# Side-chain replacements in a minibinder against an AlpA family phage regulatory protein

The target was a bacterial AlpA family phage regulatory protein.

Target sequence: MSQSPPALNVPSVGFMRLSQVLKIIPVGKTLWYAGVKEGRFPQPVKLGPRTAAYRVQDITALIERLGQNERVA

Starting binder sequence: MTREDIYNILSYAYYEEEADKALKELEKAAGGDKILRRYVRKIRALAESSDLDRAERERLTKGLFNYIENSKESEKYWSILEKYAELIVQ

Modelled complex:
């Protein structure tokens, strides 16, 4: 049962800049980057030179995990 | 700011303009240190790529920071890196 490719439906797939992510996951940048290093937060995707963003899928999964797990930092 | 904070910020905010400026200033400060310049050039080239090779980025940034830590000019290099890490997170 392989329907659609992962993260390929345009309406349900998109990218968020870190500033957008931090509006819905209100942590500081220092904590954010520590979390990325430790594997607690997702890696960004490079969209071009000096342009990177986070997959909406990865942010959604993070929000679900944070809602089930009370340790963010 | 701790050195671990600096490492985390500069390694994982590599897309920020300040992260690239940090590497450029570090390369300039390196002078004749070919090993340091090679690390910087490889990391900057990877940052310009459309493909993110996470393992390679981590390997190169760990190598750079370990090299800087063991340099006799370590404090100069860390001072440069801290300046830009602070700009990124403020």
């Amino acid at each position: 049962m392989s329907q659609s490719p992962p993260a390929l439906n345009v309406p349900s797939v998109g990218f968020m800049r870190l500033s957008q992510v931090l509006k819905i996951i209100p942590v500081g940048k220092t904590l954010w980057y520590a979390g990325v290093k430790e594997g607690r937060f997702p890696q960004p995707v490079k969209l071009g030179p000096r342009t990177a963003a986070y997959r909406v899928q990865d942010i959604t999964a993070l929000i679900e995990r944070l809602g089930q797990n009370e340790r963010v930092a | 700011m701790t050195r671990e904070d600096i490492y985390n910020i500069l390694s994982y905010a590599y897309y920020e303009e300040e992260a690239d400026k940090a590497l450029k200033e570090l390369e300039k400060a390196a002078g004749g240190d070919k090993i340091l310049r090679r690390y910087v050039r490889k990391i900057r080239a990877l940052a310009e790529s459309s493909d993110l090779d996470r393992a390679e980025r981590e390997r190169l940034t760990k190598g750079l920071f370990n090299y800087i830590e063991n340099s006799k000019e370590s404090e100069k290099y860390w001072s440069i890196l801290e300046k830009y890490a602070e700009l990124i997170v403020q």

No experiments were involved: all structures and binding outcomes were predicted by computation.

## Round 1: arginine in place of Tyr15

The first replacement put arginine in place of Tyr15, a binder loop residue that hydrogen-bonded to target Tyr33 and rested against target Ala52. The variant ranked worse, and the starting design remained the parent sequence.

No reliable bound structure emerged. A flexible, charged chain may have been a poor substitute for a ring that supplied both packing and a hydrogen bond.

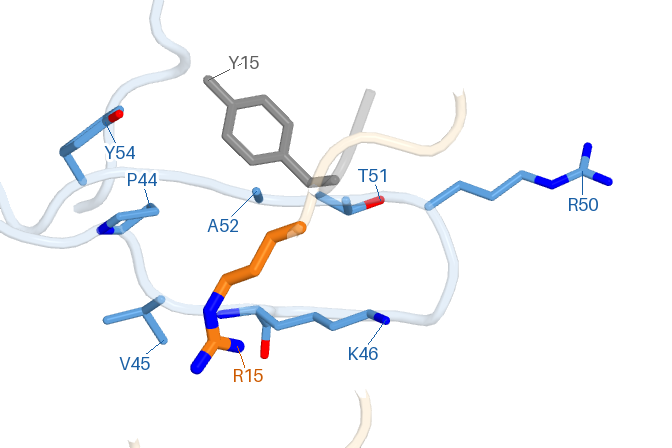
Arginine (orange) in place of Tyr15 (gray), with target residues in blue, including Lys46, Arg50 and Ala52. Only one of the repeated predictions is pictured each time, with dashes for its possible hydrogen bonds; the text follows the consensus of the predictions, so the two can differ.

## Round 2: tyrosine in place of Ala13, asparagine in place of Arg54

Tyrosine went in place of Ala13 in helix 1, and asparagine in place of Arg54 in helix 4. The old residues touched target Tyr33 and Gln43, respectively. Predicted affinity fell, and neither replacement was kept.

The binder could not be placed with confidence. Crowding at Tyr33 or lost reach toward Gln43 could have been responsible, but the two effects were not separated.

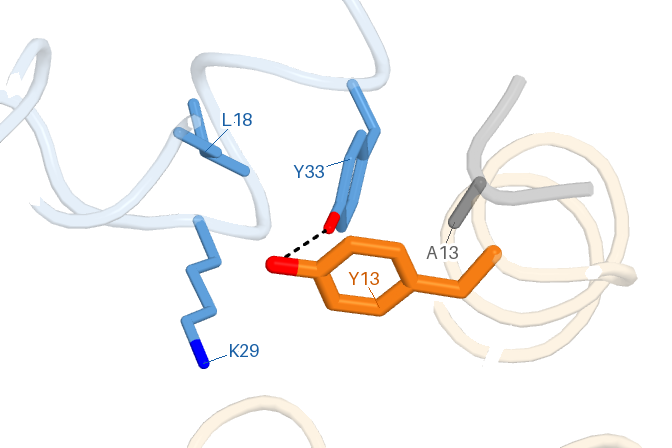
Tyrosine in place of Ala13, with target Leu18, Lys29 and Tyr33.

## Round 3: aspartate in place of Leu52

Binder Leu52, in the loop after helix 3, lay against Val45 and Lys46 on a target strand. With aspartate in its place, the design was predicted to bind more tightly and became the parent sequence.

Asp52 kept only the Lys46 contact, while binder Glu4 gained a salt bridge to target Lys37. A small acidic side chain plausibly suited the neighborhood of the positive Lys46, although no salt bridge appeared between them.

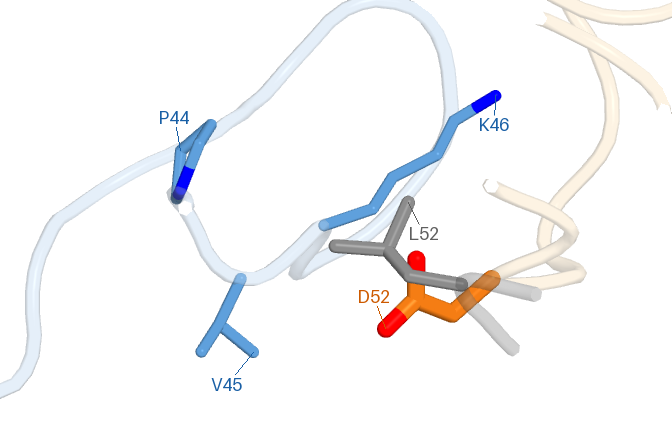
Aspartate in place of Leu52, with target Pro44, Val45 and Lys46.

## Round 4: tyrosine in place of Asn8

In binder helix 1, Asn8 nestled against Tyr33, Ala34 and Lys37 of a target helix. Tyrosine in its place made the modelled interaction far weaker, and the replacement was dropped.

The bound arrangement was too uncertain to interpret. The large ring probably did not fit the space that asparagine had occupied.

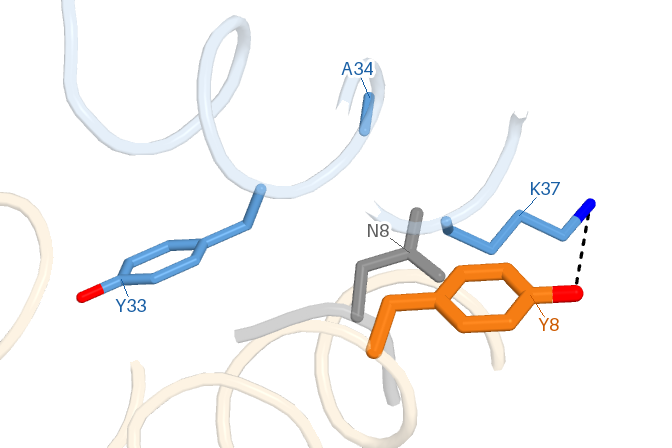
Tyrosine in place of Asn8, with target Tyr33, Ala34 and Lys37.

## Round 5: histidine in place of Asn8

Histidine was tried next in place of Asn8, at the same patch of target Tyr33, Ala34 and Lys37. Predicted binding was reduced, so asparagine stayed.

His8 still touched Ala34 and Lys37 but no longer Tyr33, and the salt bridge from binder Glu4 to target Lys37 disappeared. Even this smaller ring seemed to fit less well than the compact amide.

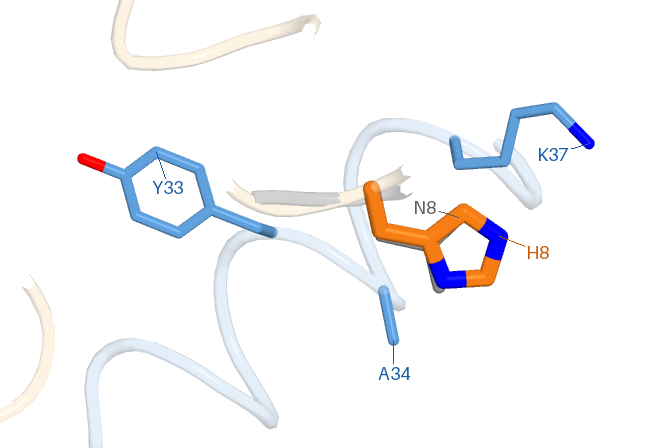
Histidine in place of Asn8, with target Tyr33, Ala34 and Lys37.

## Round 6: isoleucine in place of Asp52

This round put isoleucine in place of Asp52, the loop residue lying against target Lys46. The design was predicted to bind more weakly and was set aside.

Ile52 also touched Lys46. Farther away, binder Asn8 exchanged its packing against target Tyr33 and Lys37 for a hydrogen bond to Lys37. Like leucine, isoleucine offered only hydrocarbon to the lysine, which suggested that a polar group was useful here.

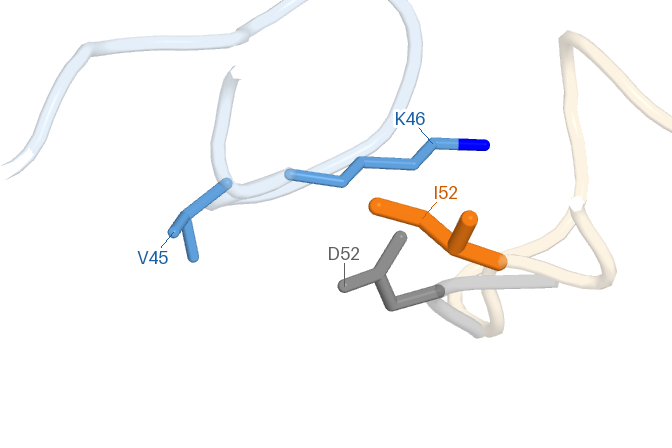
Isoleucine in place of Asp52, with target Val45 and Lys46.

## Round 7: arginine in place of Gln90

At the binder's C-terminus, arginine went in place of Gln90, which only grazed target Lys29. Predicted binding was essentially unchanged, and the parent sequence was retained.

Arg90 made no lasting contact with the target, so this terminal position probably contributed little with either side chain.

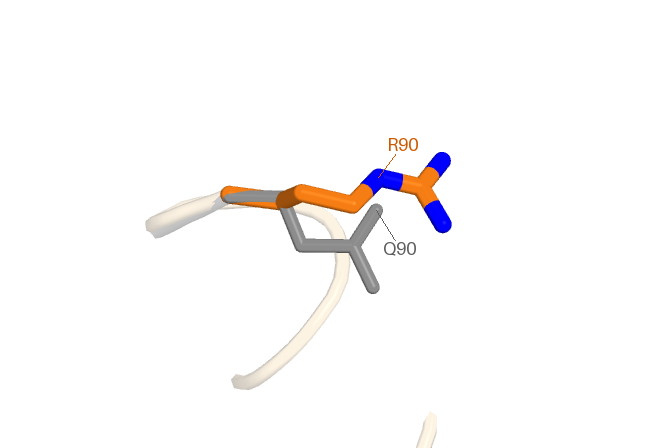
Arginine in place of Gln90, with no target residue near enough to draw.

## Round 8: asparagine in place of Asp52, leucine in place of Arg57

Asparagine in place of Asp52 was paired with leucine in place of Arg57 in helix 4. Asp52 had leaned on target Lys46, while Arg57 had just brushed target Gln43. The pair ranked worse and was discarded.

Asn52 scarcely reached Lys46, and Leu57 had no stable target partner. Binder Glu4 lost both its salt bridge to target Lys37 and its proximity to the like-charged target Glu38, and binder Asn8 lost contact with target Tyr33. Removing the negative charge may have loosened the loop's hold, but the leucine could equally have mattered.

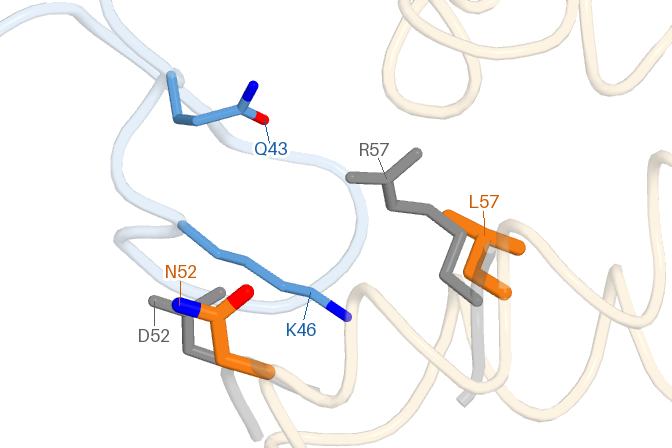
Asparagine in place of Asp52 and leucine in place of Arg57, with target Gln43 and Lys46.

## Round 9: glutamine in place of Ile9, isoleucine in place of Leu46

The binder received glutamine in place of Ile9 in helix 1 and isoleucine in place of Leu46 in helix 3. Ile9 had sat against target Tyr33, and the Leu46 backbone had hydrogen-bonded to target Lys46. The modelled interaction got weaker, leaving the parent sequence as it was.

Both contacts survived, and Gln9 added a hydrogen bond to target Thr30. Binder Glu16 also gained a salt bridge to target Lys29 and a hydrogen bond to target Tyr33. These gains did not explain the result. Possible costs included stripping water from glutamine and fitting a beta-branched residue into helix 3.

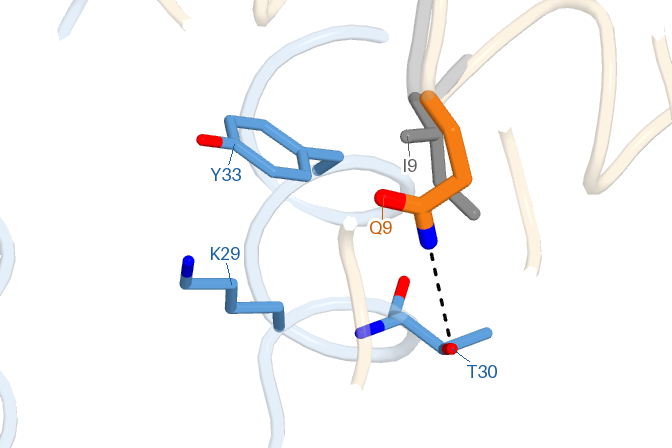
Glutamine in place of Ile9, with target Lys29, Thr30 and Tyr33.

## Round 10: isoleucine in place of Ala47, aspartate in place of Glu48

At the end of helix 3, isoleucine went in place of Ala47 and aspartate in place of Glu48. The Ala47 backbone had hydrogen-bonded to target Lys46 and the backbone of target Arg50, while Glu48 had lain along Arg50 in a salt bridge. The variant ranked about the same and was not adopted.

The hydrogen bonds and salt bridge persisted. Ile47 picked up packing against Arg50 while the shorter Asp48 gave it up, so the changes may have offset each other.

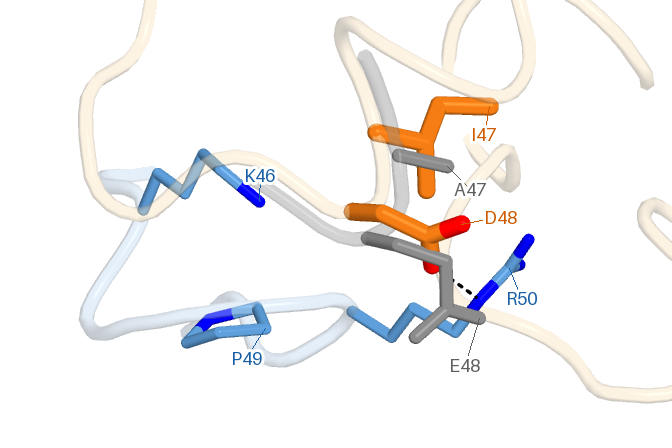
Isoleucine in place of Ala47 and aspartate in place of Glu48, with target Lys46, Pro49 and Arg50.

## Round 11: lysine in place of Ala47

Lysine was then tested in place of Ala47, whose backbone bonded to target Lys46 and Arg50. Predicted affinity fell, and alanine was kept.

Lys47 had no consistent target contact, and binder Leu46 lost its backbone hydrogen bond to target Lys46. Other contacts shifted too: binder Tyr12 left target Tyr33, binder Tyr15 traded target Arg50 for a hydrogen bond to Tyr33, and binder Ile9 met target Thr30. Repulsion from the two basic target residues may have displaced the binder.

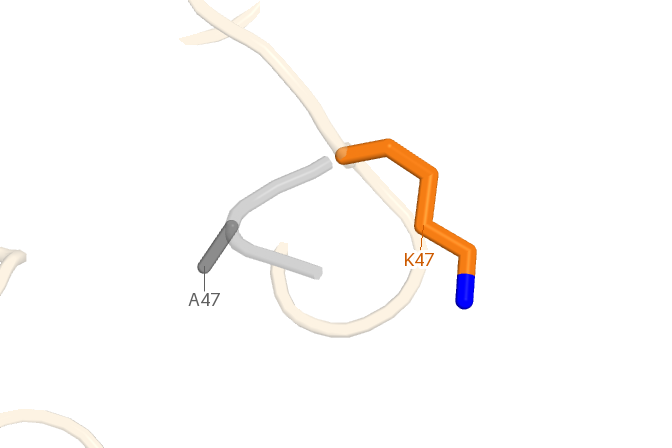
Lysine in place of Ala47, with the old binder overlaid on the new pose and no target residue near enough to draw.

## Round 12: glutamate in place of Asp51, isoleucine in place of Thr61

This round combined glutamate in place of Asp51, a loop residue that skimmed target Lys46, with isoleucine in place of Thr61, a helix 4 residue without a regular target contact. Predicted binding improved, and both replacements entered the parent sequence.

Neither new residue touched the target more than its predecessor. Elsewhere, binder Tyr7 met target Lys37, binder Tyr12 met target Pro44, and the backbone of binder Tyr15 hydrogen-bonded to target Arg50, while binder Glu4 lost its salt bridge. The benefit was probably indirect, perhaps a subtle adjustment of the fold, and could not be assigned to either replacement.

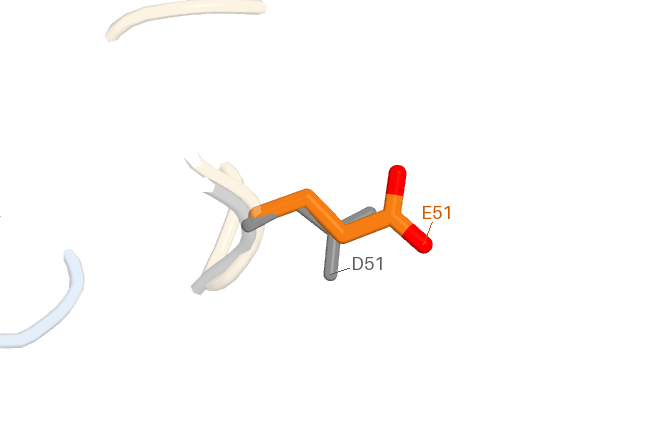
Glutamate in place of Asp51, with no target residue close enough to show.

## Round 13: glutamate in place of Asn8

Binder Asn8 still touched target Tyr33, Ala34 and Lys37 when glutamate was put in its place. Predicted affinity fell sharply, and the variant was rejected.

No trustworthy pose was obtained. Although Lys37 offered an opposite charge, glutamate was larger than asparagine, as tyrosine and histidine were, which pointed to a site with little spare room.

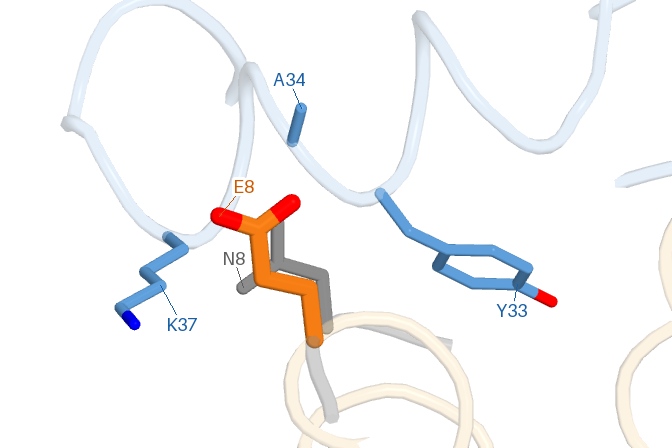
Glutamate in place of Asn8, with target Tyr33, Ala34 and Lys37.

## Round 14: tyrosine in place of Asp52

Tyrosine went in place of Asp52, which continued to rest on target Lys46. The modelled interaction was about as strong as before, and aspartate remained in the parent sequence.

Tyr52 preserved that contact, while binder Arg44 came near the like-charged target Arg50. A negative charge therefore seemed dispensable at position 52. An aromatic ring with a polar hydroxyl may have offered another way to accommodate the lysine.

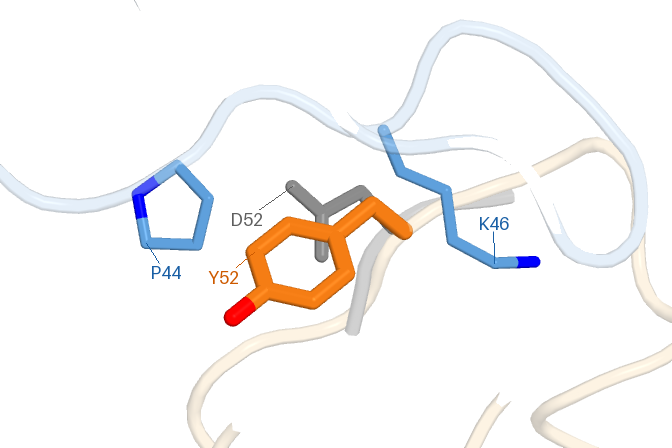
Tyrosine in place of Asp52, with target Pro44 and Lys46.

## Round 15: phenylalanine in place of Leu10

In helix 1, phenylalanine was put in place of Leu10, which had no persistent contact with the target. Predicted affinity rose, making this design the parent sequence.

Phe10 also stayed off the target, but binder Asp52 gained a hydrogen bond to the backbone of target Lys46. The larger side chain may have altered packing within the binder and so repositioned the loop, though the contacts did not reveal how.

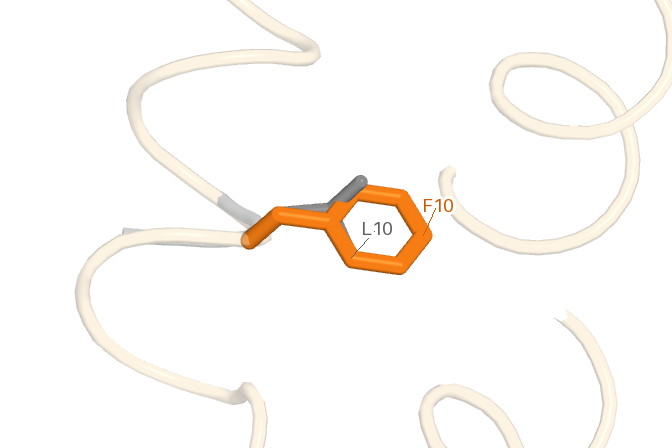
Phenylalanine in place of Leu10, with no target residue within drawing range.

## Round 16: valine in place of Ile9

Valine in place of Ile9 shortened a helix 1 side chain that lay against target Tyr33. Predicted binding hardly changed, and isoleucine was retained.

Val9 maintained the contact, suggesting that a slightly smaller hydrophobic group was enough to meet the ring.

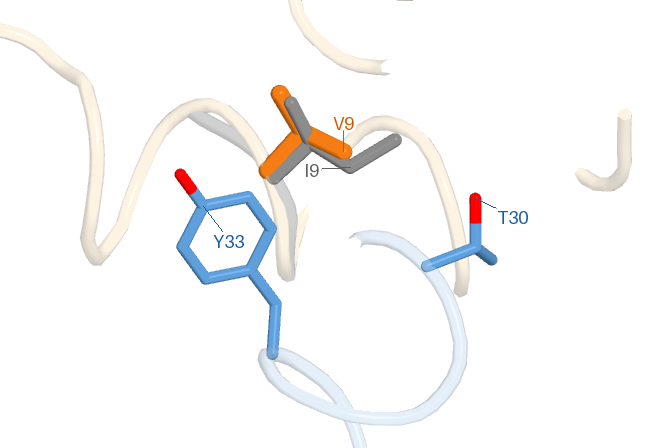
Valine in place of Ile9, with target Thr30 and Tyr33.

## The final design

The best design was the parent sequence established in round 15. It carried phenylalanine in place of Leu10, glutamate in place of Asp51, aspartate in place of Leu52 and isoleucine in place of Thr61. It ranked far better than the starting design, and its interface was predicted with confidence.

Final binder sequence: MTREDIYNIFSYAYYEEEADKALKELEKAAGGDKILRRYVRKIRALAESSEDDRAERERLIKGLFNYIENSKESEKYWSILEKYAELIVQ

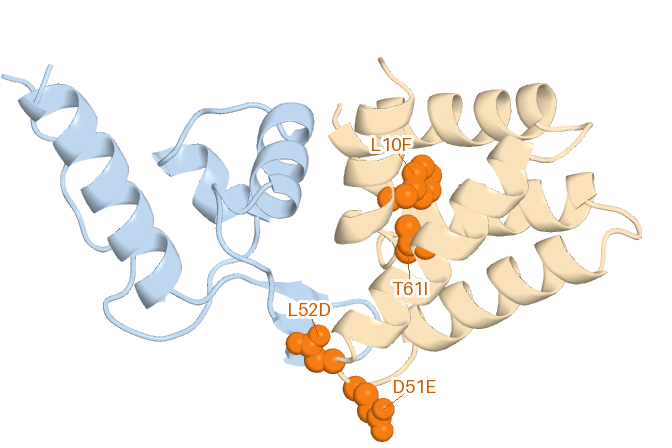
The whole final complex, with the target in pale blue, the binder in pale orange and side chains that differ from the start as orange spheres.

## What the predictions favored for this target

One part of the interface joined binder helix 1 to the target helix bearing Tyr33 and Lys37. The predictions favored compact, neutral asparagine at binder position 8 and accepted either isoleucine or valine at position 9. Binder Tyr12, never varied, spread across target Tyr33, Val36, Lys37 and Pro44, and tyrosine was preferred to arginine at loop position 15. Small Ala13 also met target Tyr33, although it was only tested in a paired replacement.

The other main part centered on target Lys46 and Arg50. The backbone of binder Leu46, Ala47 and Ser49 supplied hydrogen bonds, while acidic binder Asp20 and Glu48 formed salt bridges with Arg50. At binder position 52, the predictions favored aspartate over leucine or isoleucine, with tyrosine comparable to aspartate. Positions with little or no target contact also mattered, as phenylalanine at 10 and the combination of glutamate at 51 and isoleucine at 61 improved predicted binding.

The predictions argued against larger side chains at binder position 8, and against positive charges at positions 15 and 47, near the target's basic patch. They also cautioned against judging a design by added polar contacts alone, since these could accompany a weaker modelled interaction.